Designing a minibinder against an Acinetobacter spore coat protein U/FanG domain

This site asks a binder to handle several kinds of chemistry at once. Strands offer backbone for hydrogen bonding alongside greasy side chains, while the neighbouring loops are rich in small and polar residues, whose water is costly to strip away without a replacement. The target is an Acinetobacter spore coat protein U/FanG domain-containing protein, possibly just one domain of it, and the binder has 93 residues. All structures and binding effects described here are computed, not measured.

Target sequence: MKLLFKLTSALLLGTSAFAAHAATQSVTVQYTLTVPTACTLSKAGTTVAKSLPVDGTPVNETFSVMCNADYTISAQTKNSSGSVNQSWLRYAGPKGTSLISYPITLSSPLRNVPVNNAAGTKVTAGLSATPEIYTLTASAPAFSLSSLLATDYTDEVTIEISY

Starting design: MIFRFDKDGNFYYYKDGKLYKKDSSKTAMKEFKKLMKEGTEGIKSQPADKKFLKNQIENTKELIKEFKKQGNKEVVELYKEYLKALEKKLKEQ

A model of the two together, with the target as the first chain:
């Protein structure tokens, strides 16, 4: 007896609708901005000549530092003997040598920079948009003009930043 | 203060415009020694920048030459002590 006529191949499979899920693809771009060190000392590479009045009136010289990194500032005299904020005006010639002790200081509104300090002064890079103004101040000591030869007594000061 | 070293090896000390104890060279030299030793101890006792030390070494050598030329032996020894402290500090850097 043929039950085979009941075999309807009703494999009318509806189209299998695969739900298309949204697939994502990504690329990551990493940017780097490198800010180089930029420091400026005004009057860099120059020599400034100053005369100290014999009456002891202080003489000032100013310069500025603008720096986007930490730096060390130092002031060093040619005739230093290692004492801080002190140096020597010197004459040397046929009549011998004279050494005149004189005070010398370096400061800004924010700090004192000891002159002839072998370590220098560390300055942290500031948040200020303006340069720091340093003032170098020196004066002749009290003396009698008759106690010194009529000649020039000299010293040199070097201001330096390191970064 | 004023220290004067003449060509004949005489030493003069002036303070506040007055010649102070010139006839006692030992006393006047004692005051100069005090200042020099304070500076030398300042170098020994603190960190030092290498460039600072190199510059001071060259400057101090020039001063030593000058005082040798004038026969100022005791002053030469004081600057030699300073120079030695500078050179030792530089070697330690």
């Amino acid at each position: 007896m043929k039950l085979l006529f009941k075999l309807t191949s009703a494999l009318l499979l509806g189209t299998s609708a695969f739900a298309a899920h949204a697939a994502t693809q990504s690329v990551t771009v990493q940017y780097t901005l490198t800010v180089p060190t930029a420091c400026t000392l005004s009057k860099a590479g120059t020599t400034v000549a100053k005369s100290l009045p014999v009456d002891g009136t202080p003489v000032n010289e100013t310069f500025s530092v603008m720096c986007n990194a930490d730096y060390t500032i130092s002031a060093q005299t040619k005739n230093s003997s290692g004492s801080v904020n002190q140096s020597w005006l010197r004459y040397a010639g046929p009549k011998g040598t004279s050494l005149i002790s004189y005070p010398i200081t370096l400061s800004s509104p924010l700090r004192n920079v000891p002159v002839n300090n072998a370590a220098g002064t560390k300055v942290t890079a500031g948040l200020s948009a303006t340069p720091e103004i340093y003032t170098l101040t020196a004066s002749a000591p009290a003396f009698s003009l008759s106690s010194l030869l009529a000649t020039d007594y000299t010293d040199e000061v070097t201001i330096e930043i390191s970064y | 203060m004023i220290f004067r070293f003449d060509k004949d090896g005489n030493f003069y000390y002036y303070k506040d415009g007055k010649l102070y104890k010139k006839d006692s060279s030992k006393t006047a030299m004692k005051e100069f020694k005090k200042l020099m030793k304070e500076g030398t101890e300042g170098i020994k006792s603190q960190p030092a920048d290498k460039k600072f030390l190199k510059n001071q070494i060259e400057n101090t050598k020039e001063l030593i030459k000058e005082f040798k030329k004038q026969g100022n032996k005791e002053v030469v020894e004081l600057y030699k002590e300073y120079l030695k402290a500078l050179e030792k500090k530089l070697k330690e850097q």

In the starting model, the binder's first strand pairs with the target strand carrying T97, L99 and S101. Its second helix runs past target Q76, K78 and R90, and the loop leading into that helix meets target A118 and A119. Each step mutates the running best and is compared with it.

Step 1. Two mutations go into the binder's second helix: N to Y at position 55 and N to E at position 59. N55 hydrogen bonds to target Q76, while N59 lies against target K78 and bonds to its backbone. The variant is expected to be a much weaker binder and is dropped. It cannot be placed reliably on the target. A bulky ring or an added charge may disrupt these close polar contacts, but the two effects cannot be separated.

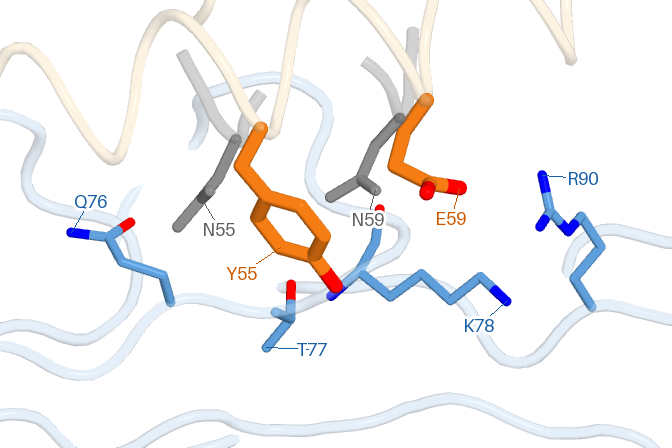
N to Y at 55 and N to E at 59 near target Q76, T77, K78 and R90, with old side chains gray, new ones orange and target residues blue. Only one of the repeated predictions is pictured each time, with dashes for its possible hydrogen bonds; the discussion ignores those that don't recur across predictions.

Step 2. The binder takes A to P at position 48 and Q to P at position 56. A48, in the loop, rests on target A118; Q56, in the second helix, lies against target Q76 and bonds to the T77 backbone. The pair is predicted to be neutral and is not kept. P48 has no consistent partner, and P56 only grazes target K78 and S80. New hydrogen bonds from binder Q46 to the backbone of target N116 and A118 may offset the losses.

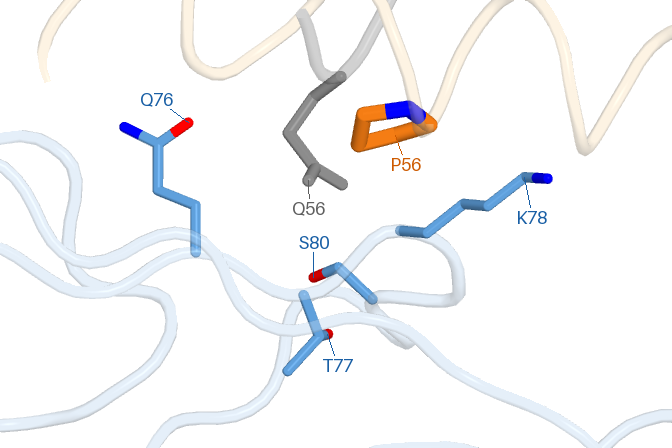
Q to P at 56, with target Q76, T77, K78 and S80.

Step 3. The mutation is A to S at position 48, where the binder's methyl group touches target A118. The modelled interaction gets much weaker, and the starting design stays. No dependable binding mode emerges. Since proline was tolerated in step 2, albeit with a second mutation, the trouble may be a polar group at this spot or a change in the loop's preferred shape.

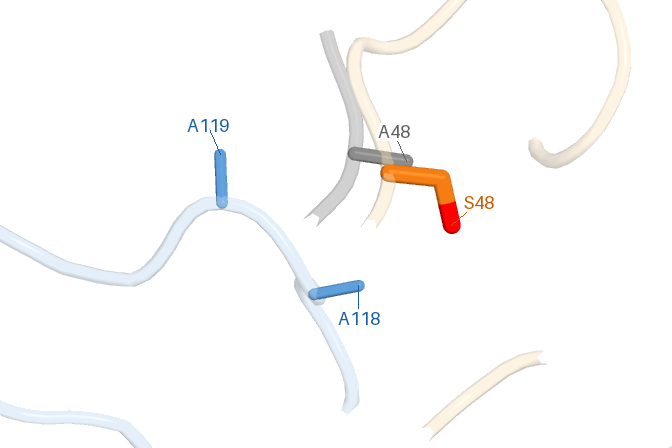
A to S at 48, with target A118 and A119.

Step 4. Early in the second helix comes F to E at position 52. The binder's ring sits against target Q76, N116, N117 and A118, and its backbone bonds to Q76. This is predicted to be strongly deleterious and is discarded. The complex becomes uncertain, probably because a carboxylate is costly to bury and cannot replace the ring's broad nonpolar surface.

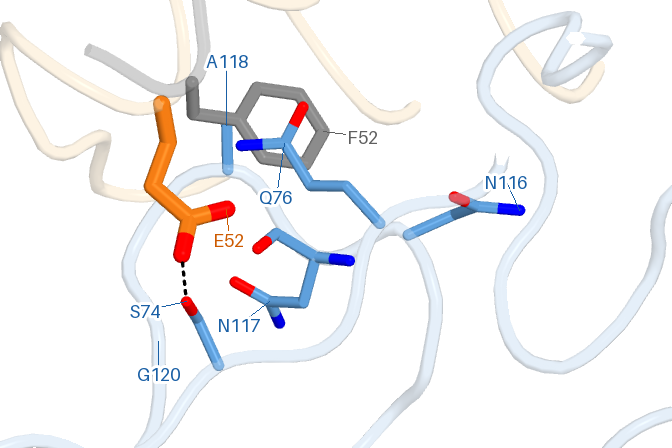
F to E at 52, with target S74, Q76, N116, N117, A118 and G120.

Step 5. In the loop after the binder's first strand, the mutation is K to L at position 7. The lysine only skims target P94, K95 and G96. The modelled interaction is essentially unchanged, so the running best stands. Leucine likewise just brushes P94 and K95, suggesting that this side chain is too peripheral to matter much.

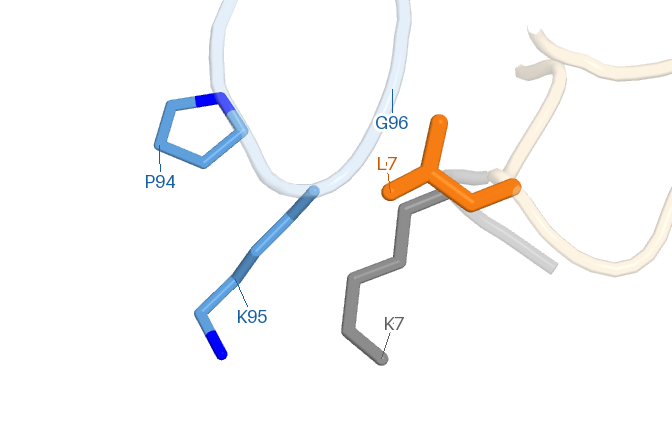
K to L at 7, with target P94, K95 and G96.

Step 6. Next is F to L at position 52, replacing the binder ring that spans target Q76 and N116 to A118. The change is predicted to be neutral and is not adopted. Leucine keeps the backbone bond to Q76 and settles against target S74, Q76, A118 and A119. A smaller hydrophobe apparently serves in this background, although binder Q56 and N59 lose their bonds to the target backbone.

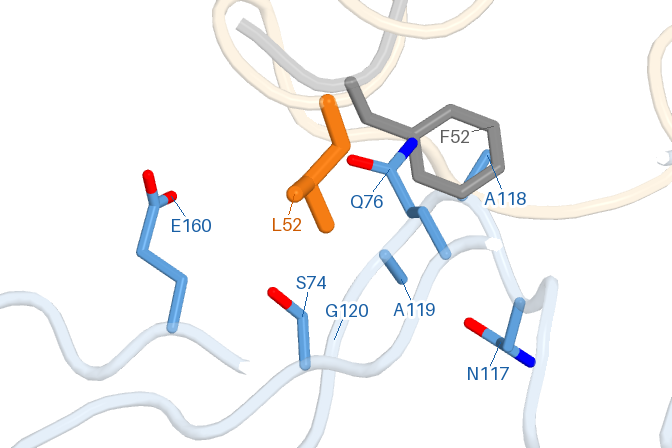
F to L at 52, with target S74, Q76, N117, A118, A119, G120 and E160.

Step 7. A binder loop receives G to V at position 17, where glycine makes glancing contact with target A142, F143 and S144. The variant is expected to be a weaker binder and is set aside. Its position on the target is unclear. Glycine can adopt turn geometries that branched valine resists, so the cost may lie in the binder's own fold.

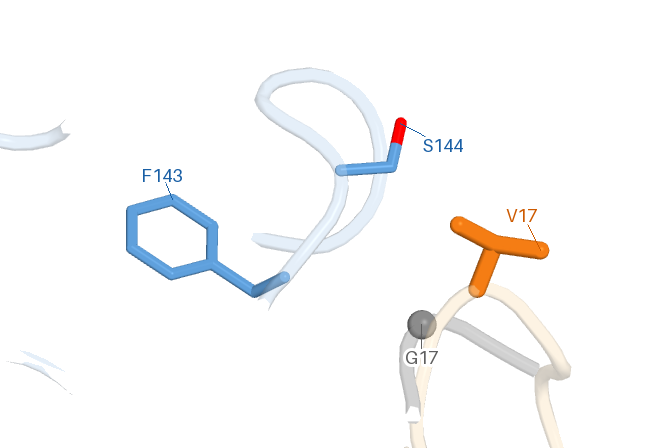
G to V at 17, with target F143 and S144.

Step 8. The binder alanine resting on target A118 is mutated, A to E at position 48. The modelled interaction gets far weaker, and alanine stays. As with serine, no trustworthy complex results. Both polar replacements fare badly, which suggests that a compact nonpolar residue suits this position beside the target's methyl group.

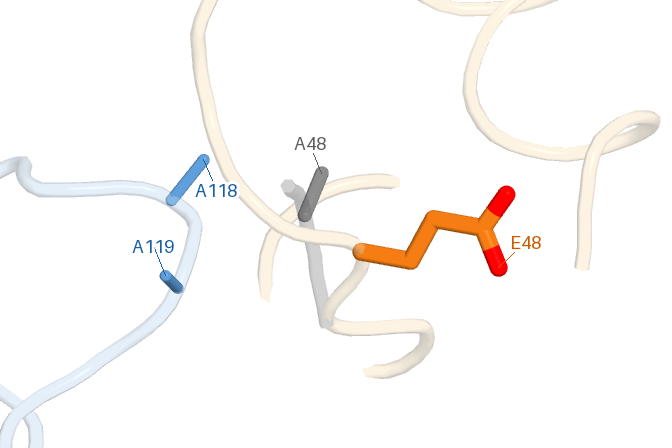
A to E at 48, with the variant laid onto the earlier design's pose beside target A118 and A119.

Step 9. In the same loop, the mutation is P to Y at position 47. The binder's proline forms a backbone hydrogen bond with target A119. This is predicted to be highly deleterious and is rejected, and the binder finds no well-defined placement. Tyrosine could in principle make the same bond, so lost loop rigidity or the ring's bulk is the likelier cause.

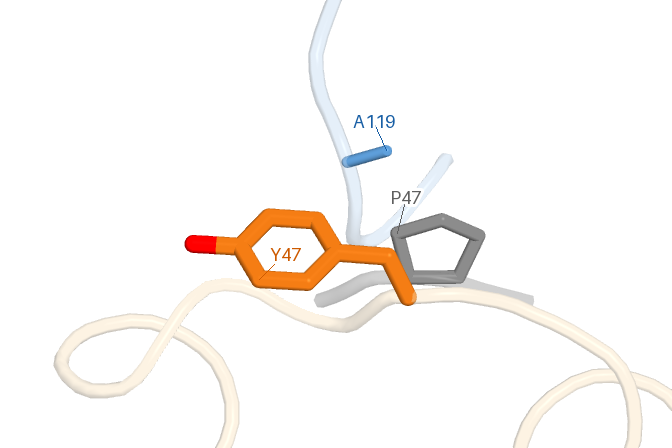
P to Y at 47, with target A119.

Step 10. The binder takes E to D at position 66, in the second helix, and N to M at position 72, in the following loop. E66 only grazes target R90, A92 and T97, and N72 has no lasting contact. The variant is expected to be a much stronger binder and becomes the running best. D66 forms a salt bridge with R90, M72 leans on T97, and binder M1 now reaches target W88. The shorter acid may meet the arginine better, while methionine adds nonpolar contact, but neither mutation is tested alone.

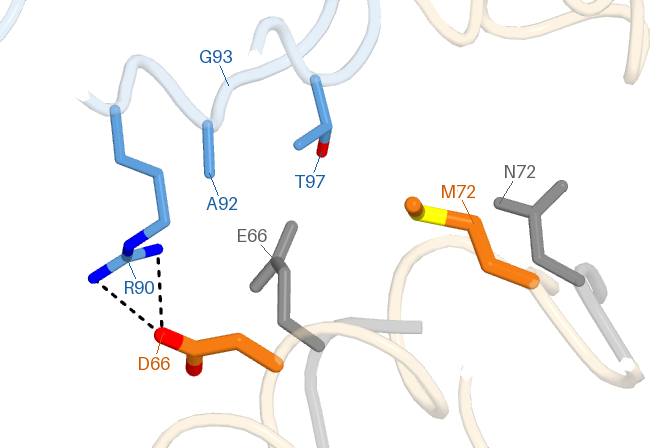
E to D at 66 and N to M at 72, with target R90, A92, G93 and T97.

Step 11. The mutations are D to A at position 49 and Q to R at position 56. Binder D49 makes a backbone hydrogen bond with target A118, and Q56 now bonds to target Q76. The modelled interaction gets much weaker, so both are dropped. With no reliable complex, the cause is open: aspartate may stabilize the start of the second helix, or arginine may fit poorly near target K78.

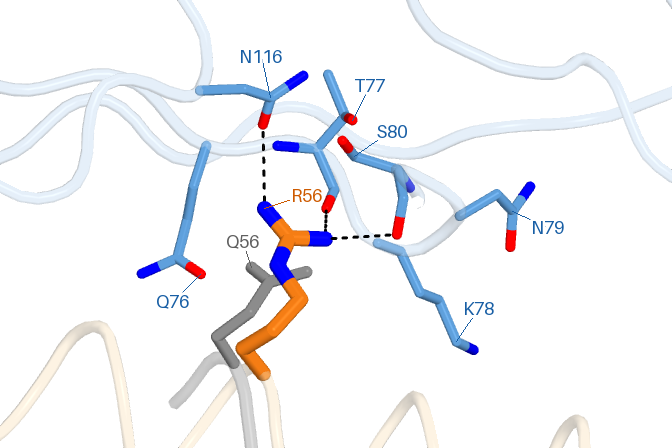
Q to R at 56, with target Q76, T77, K78, N79, S80 and N116.

Step 12. F to L at position 52 is tried on the design carrying D66 and M72, where the ring still covers target Q76 and N116 to A118. Here it is predicted to be deleterious, and phenylalanine is retained. Leucine makes the same contacts as in step 6, but binder M1 leaves target W88 and binder Q56 loses its bond to Q76. Both contacts arrived in step 10, so the newer interface may depend more on the full ring.

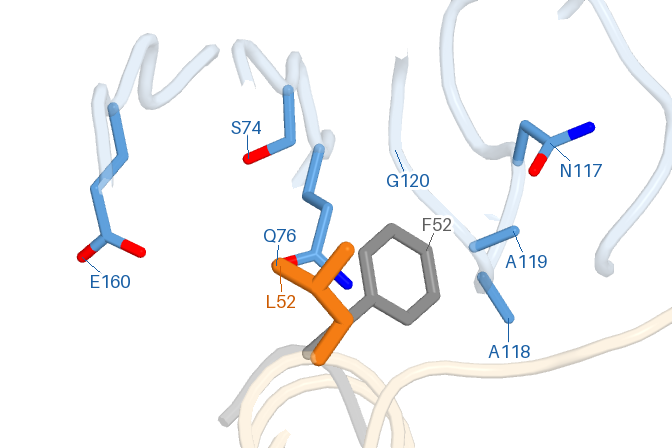
F to L at 52, with target S74, Q76, N117, A118, A119, G120 and E160.

Step 13. The binder's third helix receives V to F at position 75, where valine makes no persistent contact with the target. The mutation is predicted to be beneficial and is carried forward with D66 and M72. F75 reaches target L99, and elsewhere binder Q46 gains a hydrogen bond to target N117. The larger side chain probably bridges a gap that valine left, extending the hydrophobic cluster around L99.

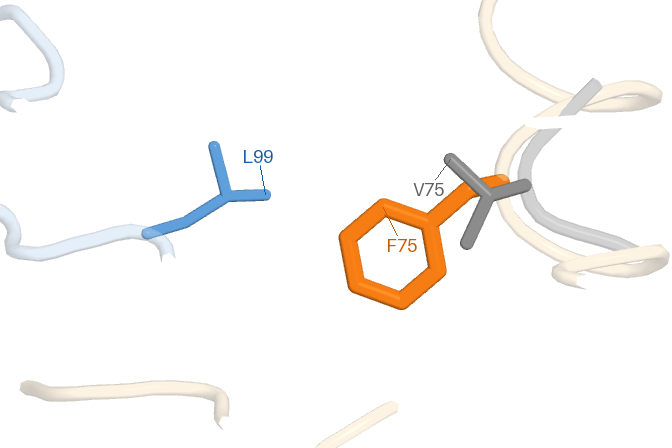
V to F at 75, with target L99.

Step 14. Two mutations come together: I to F at position 43, in the first helix, and E to Q at position 62, in the second. These binder residues lightly touch target A118 and K78, respectively. The result is expected to be a weaker binder and is not kept. F43 gains no more purchase on A118, Q62 has no stable partner, and binder M36 and Y79 come away from target S81. The ring may shift the helices, or the lost charge near K78 may matter.

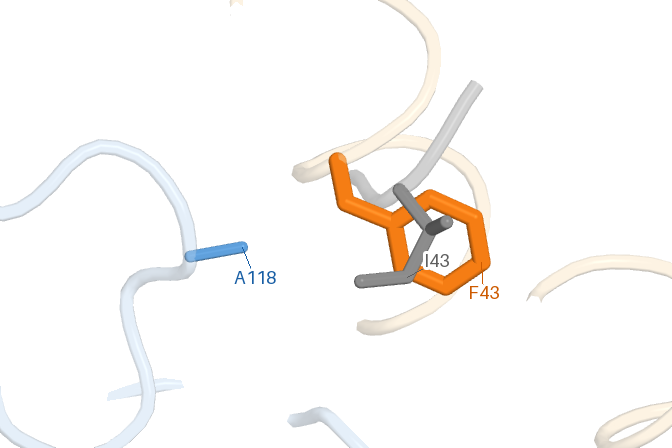
I to F at 43, with target A118.

Step 15. A hydroxyl is added to the binder ring lying on target L99, F to Y at position 75. The modelled interaction gets far weaker, and F75 stays. Y75 holds no consistent contact, and binder F52 and N55 lose their bonds to target Q76. Valine also lacked contact here yet fared better, so the hydroxyl probably does harm of its own, perhaps by being hard to bury and unsettling the helices.

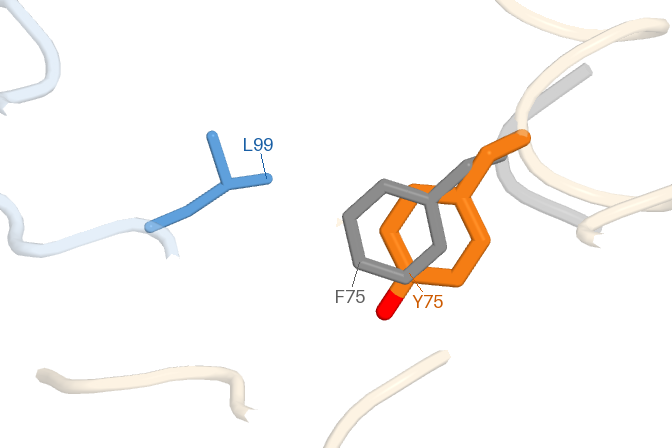
F to Y at 75, with target L99.

Step 16. The second helix takes F to N at position 52 and Q to T at position 56. Both binder residues bond to target Q76, and F52 also covers target N116 to A118. The pair is predicted to be strongly deleterious and is discarded. N52 touches A118 and bonds to its backbone and to target S74, while T56 hardly reaches Q76. New hydrogen bonds seem a poor trade for the ring, in line with step 4, though threonine may share the blame.

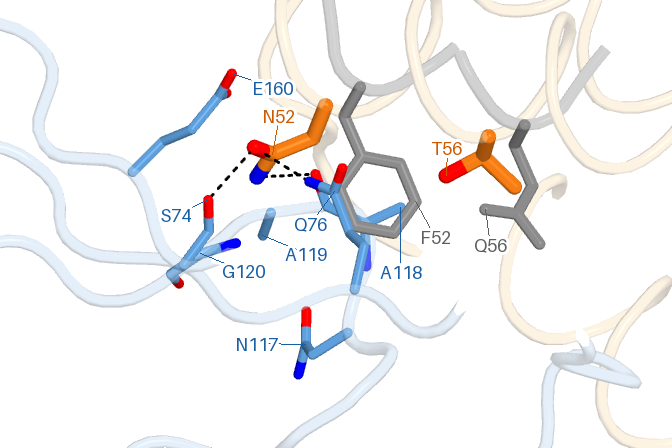
F to N at 52 and Q to T at 56, with target S74, Q76, N117, A118, A119, G120 and E160.

Step 17. The mutation is D to P at position 66, at the binder's salt bridge with target R90. The variant is expected to be a weaker binder, so aspartate remains. P66 rests on target A92, the salt bridge is gone, and binder M72 and F75 lose contact with target T97 and L99. Proline probably distorts the helix as well as removing the charge, so this is not a clean test of the salt bridge.

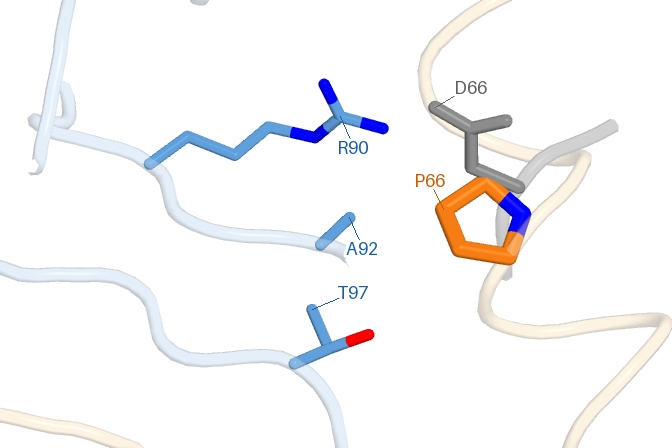
D to P at 66, with target R90, A92 and T97.

Step 18. The binder takes M to E at position 1 and Y to F at position 79. M1 lies on target W88 and bonds through its backbone to target S101; Y79, in the third helix, touches target S81. The modelled interaction gets much weaker, and neither is kept. E1 retains the backbone bond but leaves W88, F79 still meets S81, and binder F52 and N55 lose their bonds to target Q76. Replacing nonpolar cover on tryptophan with a charge is a plausible cause, although the missing hydroxyl cannot be excluded.

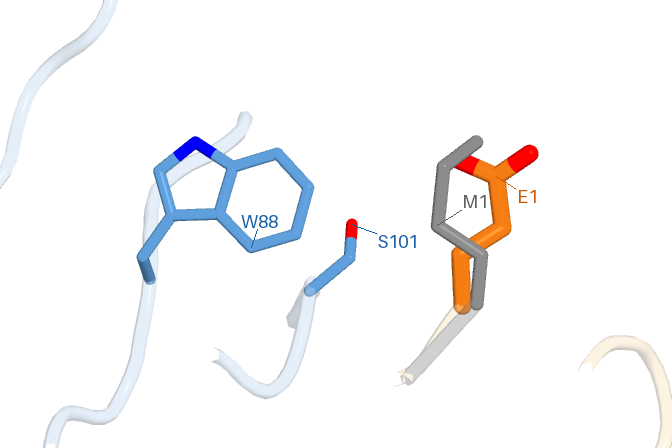
M to E at 1, with target W88 and S101.

The best design overall comes from step 13 and carries E to D at position 66, N to M at position 72 and V to F at position 75. It is expected to be a much stronger binder than the start, and its interface is predicted with confidence.

Final design: MIFRFDKDGNFYYYKDGKLYKKDSSKTAMKEFKKLMKEGTEGIKSQPADKKFLKNQIENTKELIKDFKKQGMKEFVELYKEYLKALEKKLKEQ

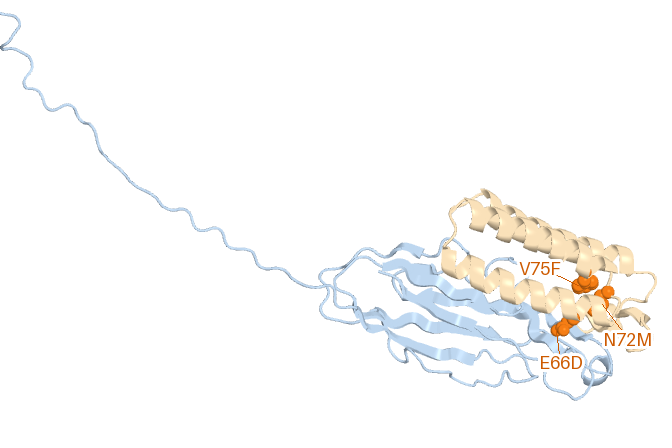
The whole final complex, with the target pale blue, the binder pale orange and side chains that differ from the start as orange spheres.

The predictions favor a binder that pairs its backbone with target K95, T97, L99 and S101 and covers the adjacent surface with nonpolar side chains. Binder M1, F3, F32 and L35 cover target W88; F3, F67 and F75 meet target L99; and I2 lies against target I100, F143 and L148. Many of these were never varied, so their roles rest on the models alone. At binder position 75, phenylalanine is preferred to valine and strongly to tyrosine. A short acid at 66 facing target R90 and methionine at 72 on target T97 are favored as a pair.

Around target Q76 and A118, the predictions favor a hydrophobe at binder position 52, ideally phenylalanine, with proline at 47 and a compact nonpolar residue at 48. The amides at 55, 56 and 59 suit target Q76 and K78, though they were only changed in pairs and Q56 was dispensable in one. The changes to avoid are polar or charged side chains at binder positions 48 and 52, a hydroxyl on the ring at 75, valine at 17, proline at 66 and, less certainly, an acid at position 1 beside target W88.